Biochemist: The target is a bacterial polymerase beta nucleotidyltransferase domain-containing protein, possibly just one domain of it.

Target sequence: MNPEMTEQQDYSRFIRAWRERISAREKYLSDCRKRAYRQAQKAVSTLQKEYGIKKAFLFGSLLDKNRFTDRSDIDLAVEGLEKAALFEAIGRLSQLGQFHIDILPWEDCKHSLKKEILLNGKLIYENSR

Starting nanobody, numbered sequentially along the chain: EVQLVESGGGLVQPGGSLRLSCVGSGRTLEDYIMGWYRQAPGQEPEFLARIFVGGGTSYADSVKGRFTISRDLAKSTVYLQMDYLKPEDTAVYYCNAFNPIEDDDAWGQGTQVTVSS

Predicted complex (target, then binder):
């Protein structure tokens, strides 16, 4: 066996191992992203049932697989949450899963932030009544 | 990847009722926001009804009070109950499955509803 061919086989083995590690990391983050989405849905359901919200938008890194990590927040913009209830609601939602949930009251958003969320966010709850 | 098949369309008289079904396969529907849309010839597609993951619903004003979206997650099926049908409800009806962290929506092939005397 030519020594240079053996080195090419070793190099190929290292490249395969490296690619497998990247693929395993990508699968792990994909699974985390699915769990974060389910936690976001539980959070919105809780907000609807216990706080009577009207709309919820998902935005931020959860919507971008290239930015999302297992340390990412779940970012929710919420219409119809009483301002006085905000900190209680955050505390209530912190118990639903592994991800921190940021609640942004829609009514308090600046115009530019509302436009950004409408353009790049996703509506995940609406009470049409 | 989820695949959707609509059924239950047909010919009905004005004032009548129909129930459309949308059966999903490939994945469970529990993570999907499910919706119904319609398109009449020469017109833009129209949103009708949506059921969110938690079970909340919303409706277009044009069908509110006449149409009801519901689901049976055990059967992987979403329904559209259509009551008090009018000739202007004549269209092809489409089911949609949406998950905000996936790239593309899933759509059914459509089912024809015709409201005529």
């Amino acid at each position: 066996m030519n020594p240079e061919m053996t080195e090419q086989q070793d190099y190929s083995r290292f490249i395969r191992a490296w690619r497998e590690r990247i693929s395993a990391r990508e699968k792990y983050l994909s699974d985390c992203r699915k769990r974060a989405y389910r936690q976001a849905q539980k959070a919105v359901s809780t907000l609807q049932k216990e706080y009577g919200i009207k709309k919820a938008f998902l935005f931020g890194s959860l919507l971008d697989k290239n930015r999302f990590t297992d340390r990412s927040d779940i970012d929710l913009a919420v219409e119809g949450l009483e301002k006085a209830a905000l900190f209680e609601a955050i505390g209530r939602l912190s118990q639903l899963g592994q991800f921190h949930i940021d609640i942004l009251p829609w009514e308090d958003c600046k115009h530019s932030l509302k436009k950004e969320i409408l353009l790049n966010g996703k509506l995940i709850y609406e009470n049409s009544r | 990847e989820v695949q959707l098949v609509e059924s239950g369309g047909g010919l009905v008289q004005p004032g009548g009722s129909l129930r459309l079904s949308c059966v999903g396969s490939g994945r469970t529907l529990e993570d999907y926001i499910m919706g119904w849309y319609r398109q009449a010839p020469g017109q833009e597609p129209e949103f009708l009804a949506r059921i969110f993951v938690g079970g909340g619903t919303s409706y277009a004003d044009s069908v509110k009070g006449r149409f009801t979206i519901s689901r049976d997650l055990a059967k992987s099926t979403v329904y559209l109950q259509m009551d008090y049908l009018k000739p202007e409800d004549t269209a092809v009806y489409y089911c949609n499955a949406f998950n905000p962290i996936e790239d593309d929506d899933a759509w059914g092939q459509g089912t024809q509803v015709t409201v005529s005397s």

Structural biologist: All structures and outcomes here come from computation, not from experiment.

Biochemist: Do the nanobody mutations Gly56Ala and Pro100Phe give the target a stronger partner?

Structural biologist: No, a far weaker one is predicted. In the parent, CDR2's Gly56 grazes target Tyr125, and CDR3's Pro100 rests against target Tyr37 and Lys122. The variant has no reliable placement. Phenylalanine may be too bulky there, but either mutation could be responsible.

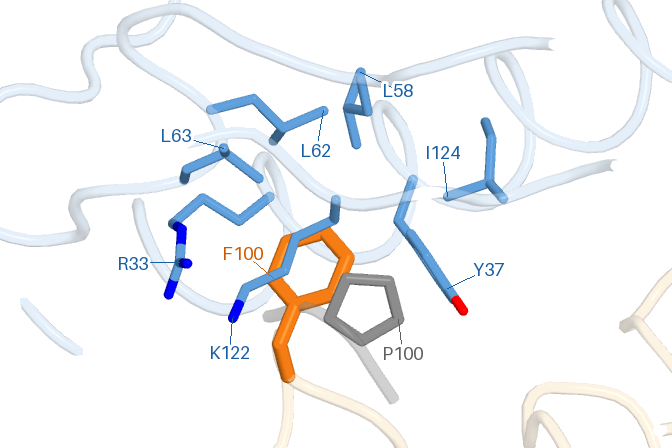
Pro100Phe near target Tyr37, Lys122 and Ile124, with the old side chain gray, the new one orange and target residues blue. In every panel, a dashed line is a polar contact in that particular model; some don't hold up in repeat predictions, and the text doesn't count them.

Biochemist: Do Ile33Leu and Ser58Gln leave affinity intact?

Structural biologist: No, predicted affinity drops sharply. CDR1's Ile33 lies against target Ile124, while CDR2's Ser58 brushes target Glu126 and Ser128. Leucine branches differently and glutamine is longer, so either might spoil the fit, but the variant's position is too uncertain to tell.

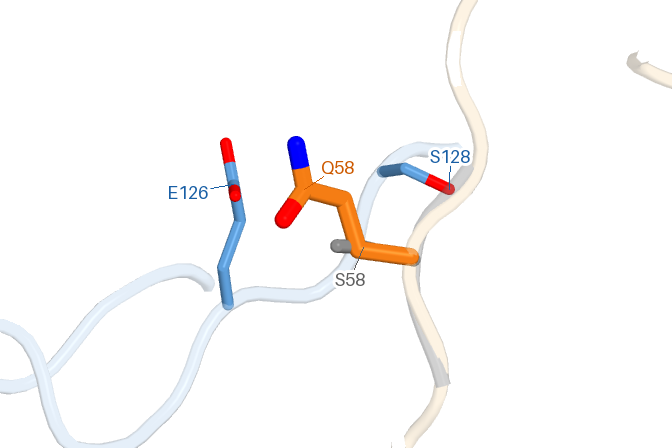
Ser58Gln by target Glu126 and Ser128, with the variant laid onto the parent's pose.

Biochemist: Do Tyr59Ile and Ile101Pro make the association less stable?

Structural biologist: Yes, much less stable in the model, with no dependable binding mode. CDR2's Tyr59 only skims target Ser128, but CDR3's Ile101 nestles among the target's helical Arg33, Lys34, Tyr37 and Leu62. I suspect proline, which reaches less far and constrains the backbone.

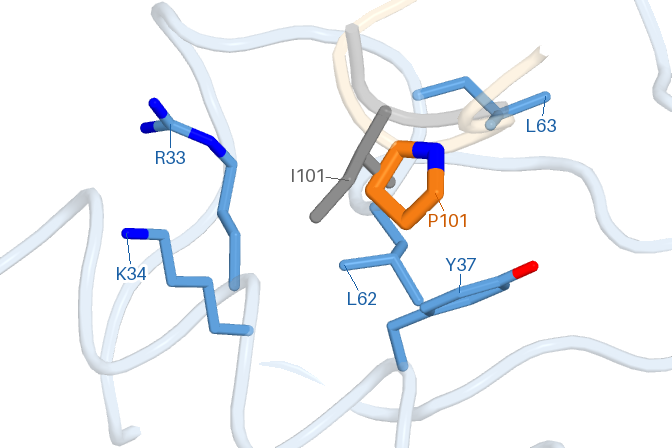
Ile101Pro amid target Arg33, Lys34, Tyr37 and Leu62.

Biochemist: Are Gly54Glu and Thr57Ser, both in CDR2, harmful or helpful?

Structural biologist: Helpful, the predictions suggest. Gly54 has no steady contact, whereas glutamate reaches target Gln41 and Ser45, hydrogen-bonding to the serine. Thr57 hardly meets target Glu126 and Ser128, whereas Ser57 forms backbone-to-backbone hydrogen bonds with them, perhaps because losing a methyl lets the chains approach. The pair shares the credit, and this becomes the parent.

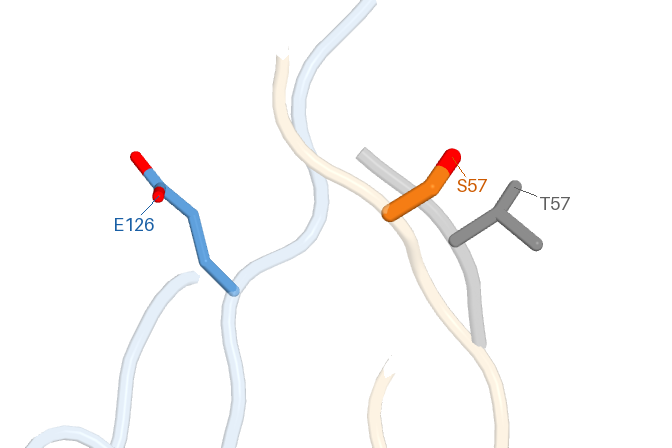
Thr57Ser beside target Glu126.

Biochemist: Would you expect Phe52Tyr with Asp103Glu to bind less well than this parent?

Structural biologist: Yes, weaker binding is expected. CDR2's Phe52 covers the target strand from Leu123 to Glu126, and tyrosine loses Leu123. Nanobody Ser57 and Ser58 lose their hydrogen bonds to target Glu126, although Tyr59 gains one to target Ser128. The added hydroxyl may nudge the loop. In CDR3, glutamate gives up Asp103's faint contact with target Lys65.

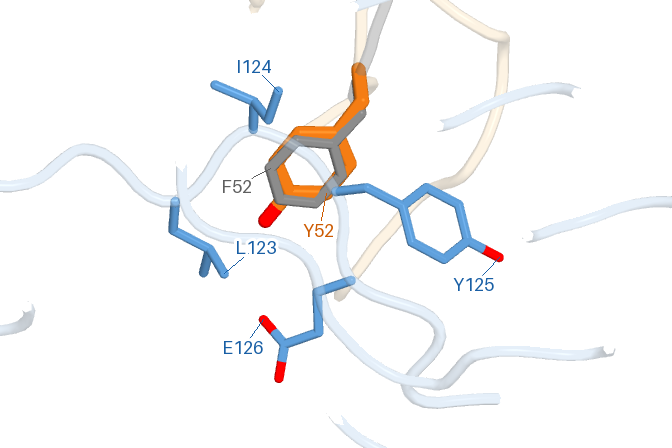
Phe52Tyr along target Leu123, Ile124, Tyr125 and Glu126.

Biochemist: Rate Ile33Leu with Ser57Thr: helps, hurts or neutral?

Structural biologist: Hurts, as modelled. Leu33 still meets target Ile124, but the nanobody shifts. Thr57 trades the backbone pairing with target Glu126 and Ser128 for a hydrogen bond to target Gln48. Nanobody Phe52 leaves target Leu123 and Ile124 for Val44 and Ser45, and nanobody Asp31 loses its hydrogen bond to target Tyr37. The new contacts apparently don't compensate.

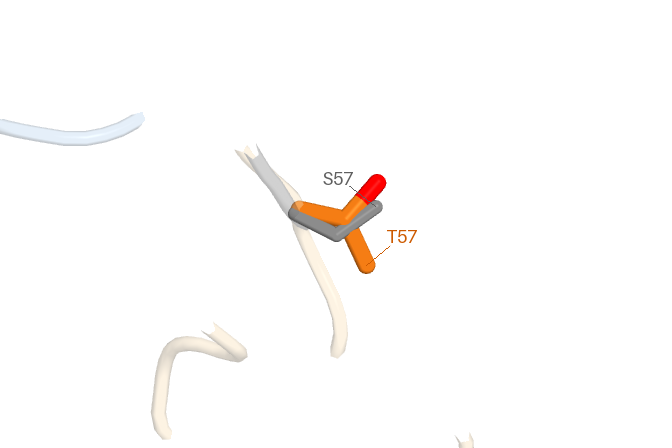
Ser57Thr, with the parent laid onto the new pose and no target residue near enough to draw.

Biochemist: Do Tyr59Gln and Phe98Trp make a stronger partner?

Structural biologist: No, a much weaker one is predicted. Gln59 grazes target Ser128 as tyrosine does, and CDR3's Trp98 keeps phenylalanine's contact with target Lys122. Nanobody Ile33 loses target Ile124, possibly displaced by the larger ring, but the contacts don't really explain so large a drop.

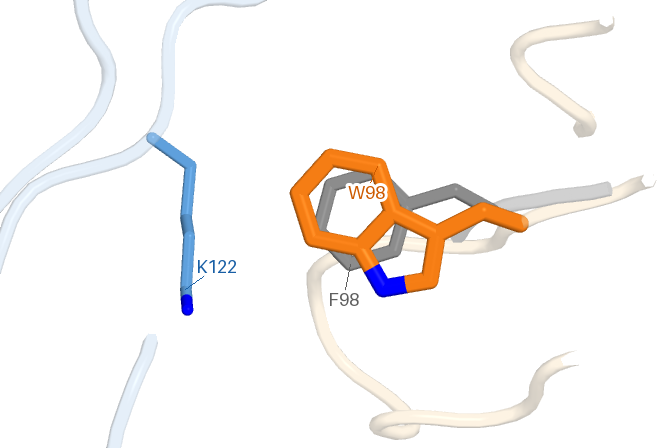
Phe98Trp next to target Lys122.

Biochemist: Does affinity survive Phe52Val with Gly56Asp?

Structural biologist: No, computed affinity falls steeply, and no convincing pose emerges. Valine is probably too short to cover the target strand as Phe52 does. Aspartate also puts a negative charge where Gly56 skims target Tyr125 and Glu126, which could repel the glutamate.

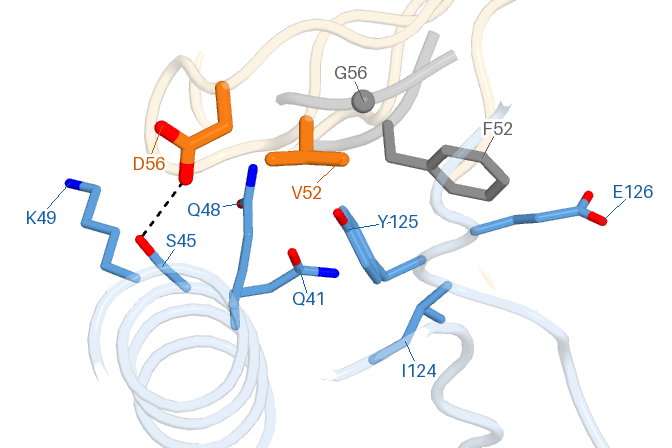
Phe52Val and Gly56Asp, with target Gln41, Ser45, Gln48 and Ile124 to Glu126.

Biochemist: Do Ile33Leu and Phe52Ile destabilize the association?

Structural biologist: Yes, greatly, in the prediction, leaving no trustworthy pose. Both original residues touch target Ile124, and both replacements remain hydrophobic. That suggests this patch needs particular shapes as well as nonpolar surface.

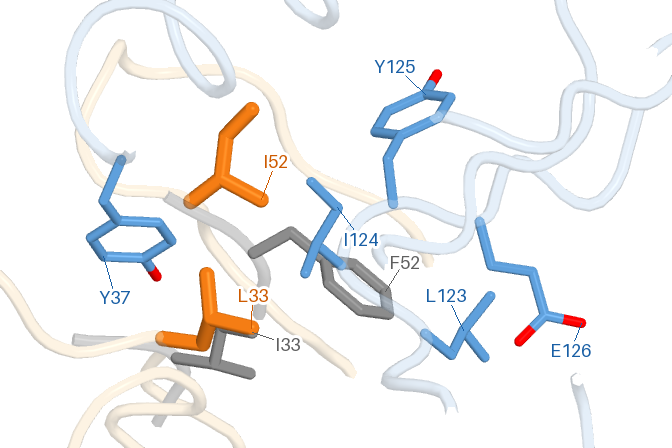
Phe52Ile and Ile33Leu near target Tyr37 and Leu123 to Glu126.

Biochemist: Are Gly55Lys and Pro100Lys harmful or helpful?

Structural biologist: Very harmful, it appears from the model, which can't place the variant reliably. CDR2's Gly55 lightly touches target Tyr125. Lysine at 100 replaces the compact ring against target Tyr37 and Lys122 with a flexible, positive chain, which plausibly suits that lysine neighbour poorly.

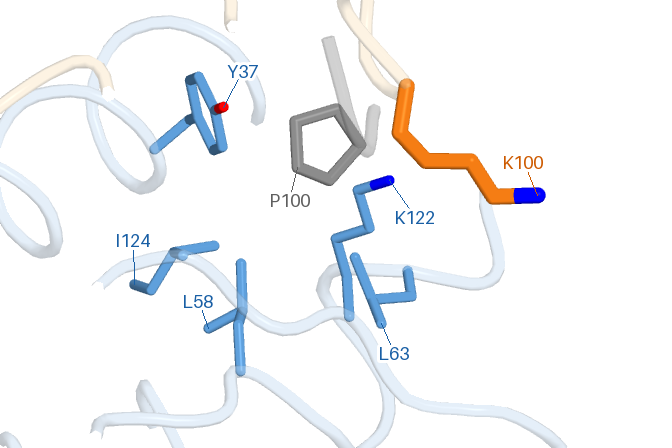
Pro100Lys near target Tyr37, Lys122 and Ile124.

Biochemist: Should Phe52Arg with Ile101Asp bind less well?

Structural biologist: Yes, far weaker binding is anticipated, with no settled pose. Both mutations put charges at hydrophobic contacts: Phe52's on the target strand, and Ile101's among target Arg33, Lys34, Tyr37 and Leu62. Those positive residues might seem to invite aspartate, but I infer that their carbon stems suit isoleucine.

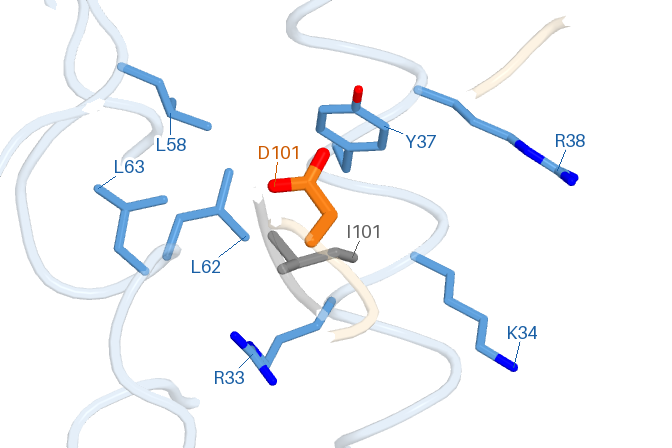
Ile101Asp by target Arg33, Lys34, Tyr37 and Leu62, with the variant laid onto the parent's pose.

Biochemist: How do you rate Phe52Glu with Phe98Leu?

Structural biologist: The pair hurts badly in the prediction, and the binding mode is unresolved. The nanobody loses its rings against target Leu123 to Glu126 and against target Lys122. Glutamate at 52 may also be repelled by Glu126.

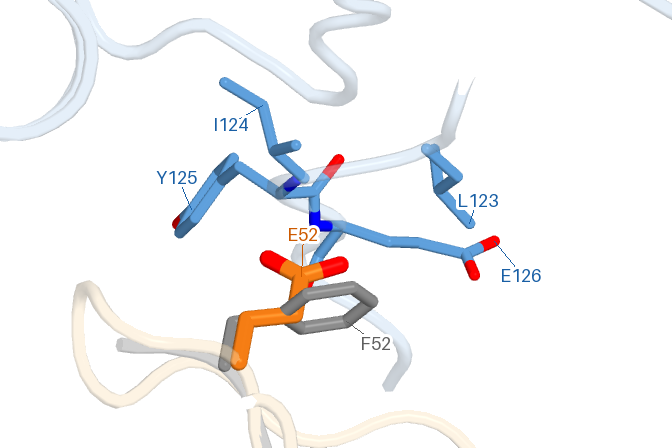
Phe52Glu by target Leu123 to Glu126, with the variant laid onto the parent's pose.

Biochemist: Does the target get a stronger partner from Ser58Lys and Asn99Leu?

Structural biologist: No, an equivalent one is predicted, so the parent stays. Lys58 replaces serine's hydrogen bond to target Glu126 with a salt bridge, and CDR3's Leu99 lies against target Tyr37 as asparagine does. Nanobody Glu30 gains a salt bridge to target Arg38, while nanobody Asp31 and Pro100 settle against target Tyr37 and Ile124, respectively. The contacts don't reveal why this brings no gain.

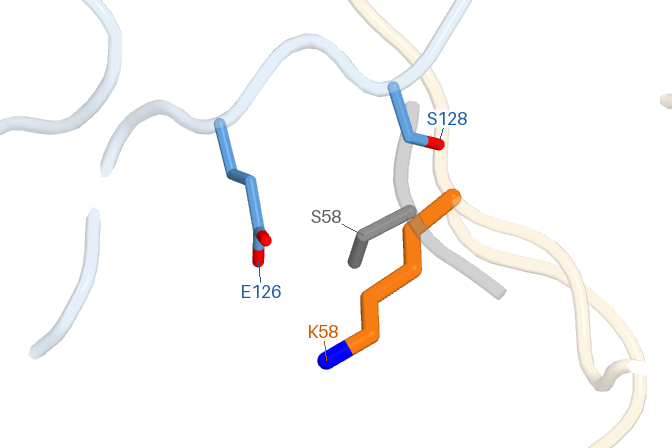
Ser58Lys beside target Glu126 and Ser128.

Biochemist: Is affinity intact with Asp31Asn and Glu54Asn?

Structural biologist: No, predicted affinity drops. CDR1's Asn31 keeps the backbone hydrogen bond to target Tyr37 but, being neutral, loses the salt bridge to target Arg38. Asn54 leaves target Gln41 and Ser45 for Tyr125. Nanobody Asn99 and Ile101 also lose target Tyr37 and Lys34, respectively. Either acid could matter.

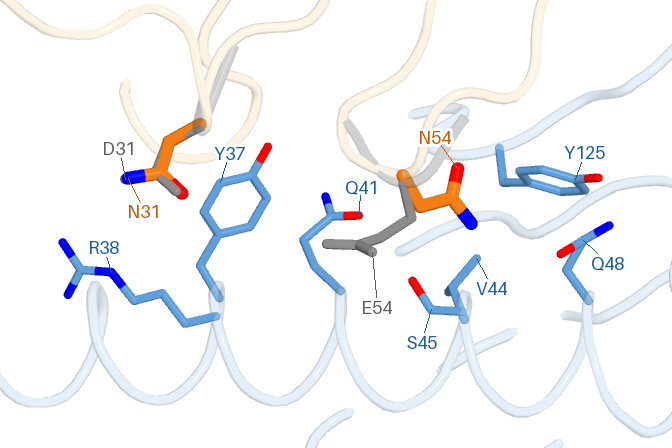
Glu54Asn and Asp31Asn, with target Tyr37, Arg38, Gln41, Ser45 and Tyr125.

Biochemist: Do Glu54Gly and Ile101Val make the complex less stable?

Structural biologist: Yes, modelled stability falls. Glycine loses the hydrogen bond to target Ser45 and only skims that helix. Valine retains target Arg33, Tyr37 and Leu62, but loses Lys34 and the backbone hydrogen bond to Arg33. Reach seems useful at both positions, though their effects can't be separated.

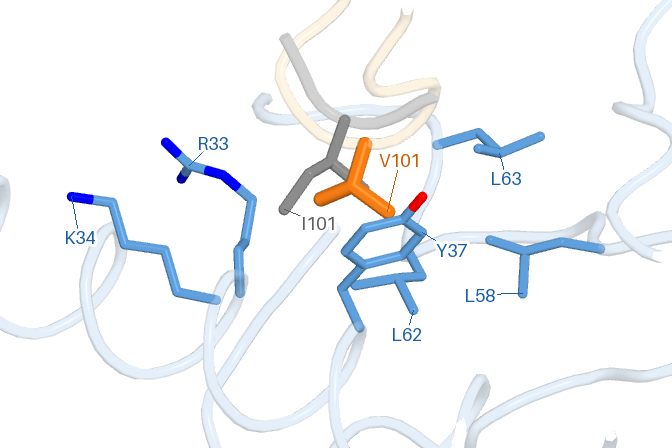
Ile101Val amid target Arg33, Lys34, Tyr37 and Leu62.

Biochemist: Are Tyr59Phe and Asn99Val harmful or helpful?

Structural biologist: Helpful, going by the predictions, so both are kept. Phe59 brushes target Arg129 as well as Ser128, and Val99 retains target Tyr37. Nanobody Ser57 adds a hydrogen bond to target Ser128, and Asp31 and Pro100 gain contact with target Tyr37 and Ile124, while nanobody Phe98 leaves target Lys122. Valine may seat the loop better, but the Leu99 variant makes similar gains without improving, so the cause is uncertain.

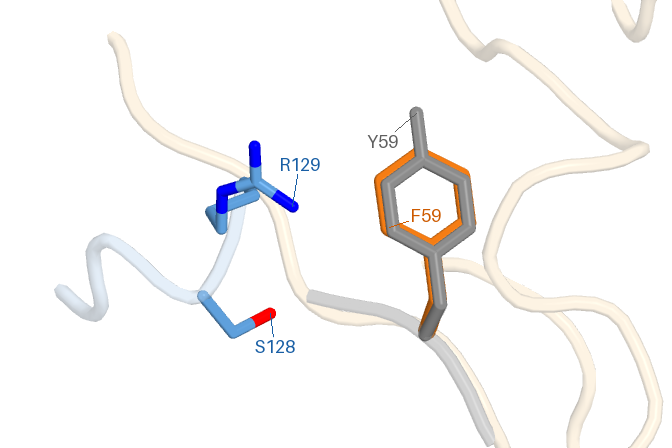
Tyr59Phe near target Ser128 and Arg129.

Biochemist: Which design is best overall?

Structural biologist: That one, carrying Gly54Glu, Thr57Ser, Tyr59Phe and Asn99Val. It is predicted to bind better than the start, with moderate confidence in the interface.

Final sequence: EVQLVESGGGLVQPGGSLRLSCVGSGRTLEDYIMGWYRQAPGQEPEFLARIFVEGGSSFADSVKGRFTISRDLAKSTVYLQMDYLKPEDTAVYYCNAFVPIEDDDAWGQGTQVTVSS

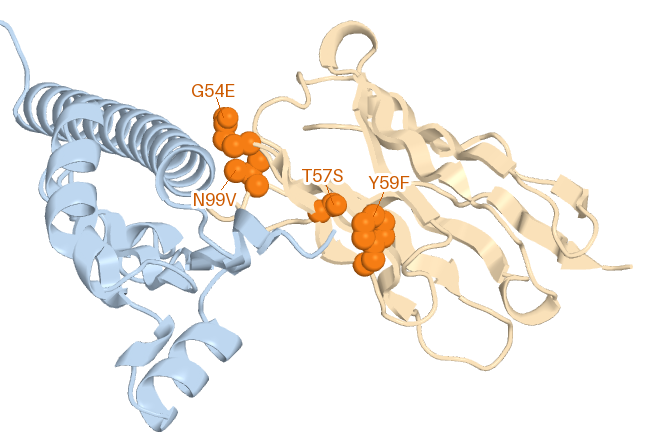
The final complex, target pale blue and nanobody pale orange, with side chains that differ from the start as orange spheres.

Biochemist: What does this target want from a binder?

Structural biologist: The predictions favor hydrophobic shapes fitted to two neighbouring surfaces. On the target's Lys122 to Glu126 strand, that means nanobody Phe52, Ile33 and Pro100. Around target Tyr37, it means Pro100 again, Val99, and Ile101 reaching Arg33, Lys34 and Leu62.

They also favor polar support from the nanobody: acidic Asp31 for target Arg38, long Glu54 for target Gln41 and Ser45, and small Ser57 pairing its backbone with target Glu126 and Ser128. Nanobody positions 58 and 99 allow some variation, and phenylalanine suits 59.

They disfavor charges at nanobody positions 52, 100 and 101, a shorter side chain at 101, and even conservative swaps at 33, 52 and 98. Every round pairs two mutations, so these single-position preferences remain inferences.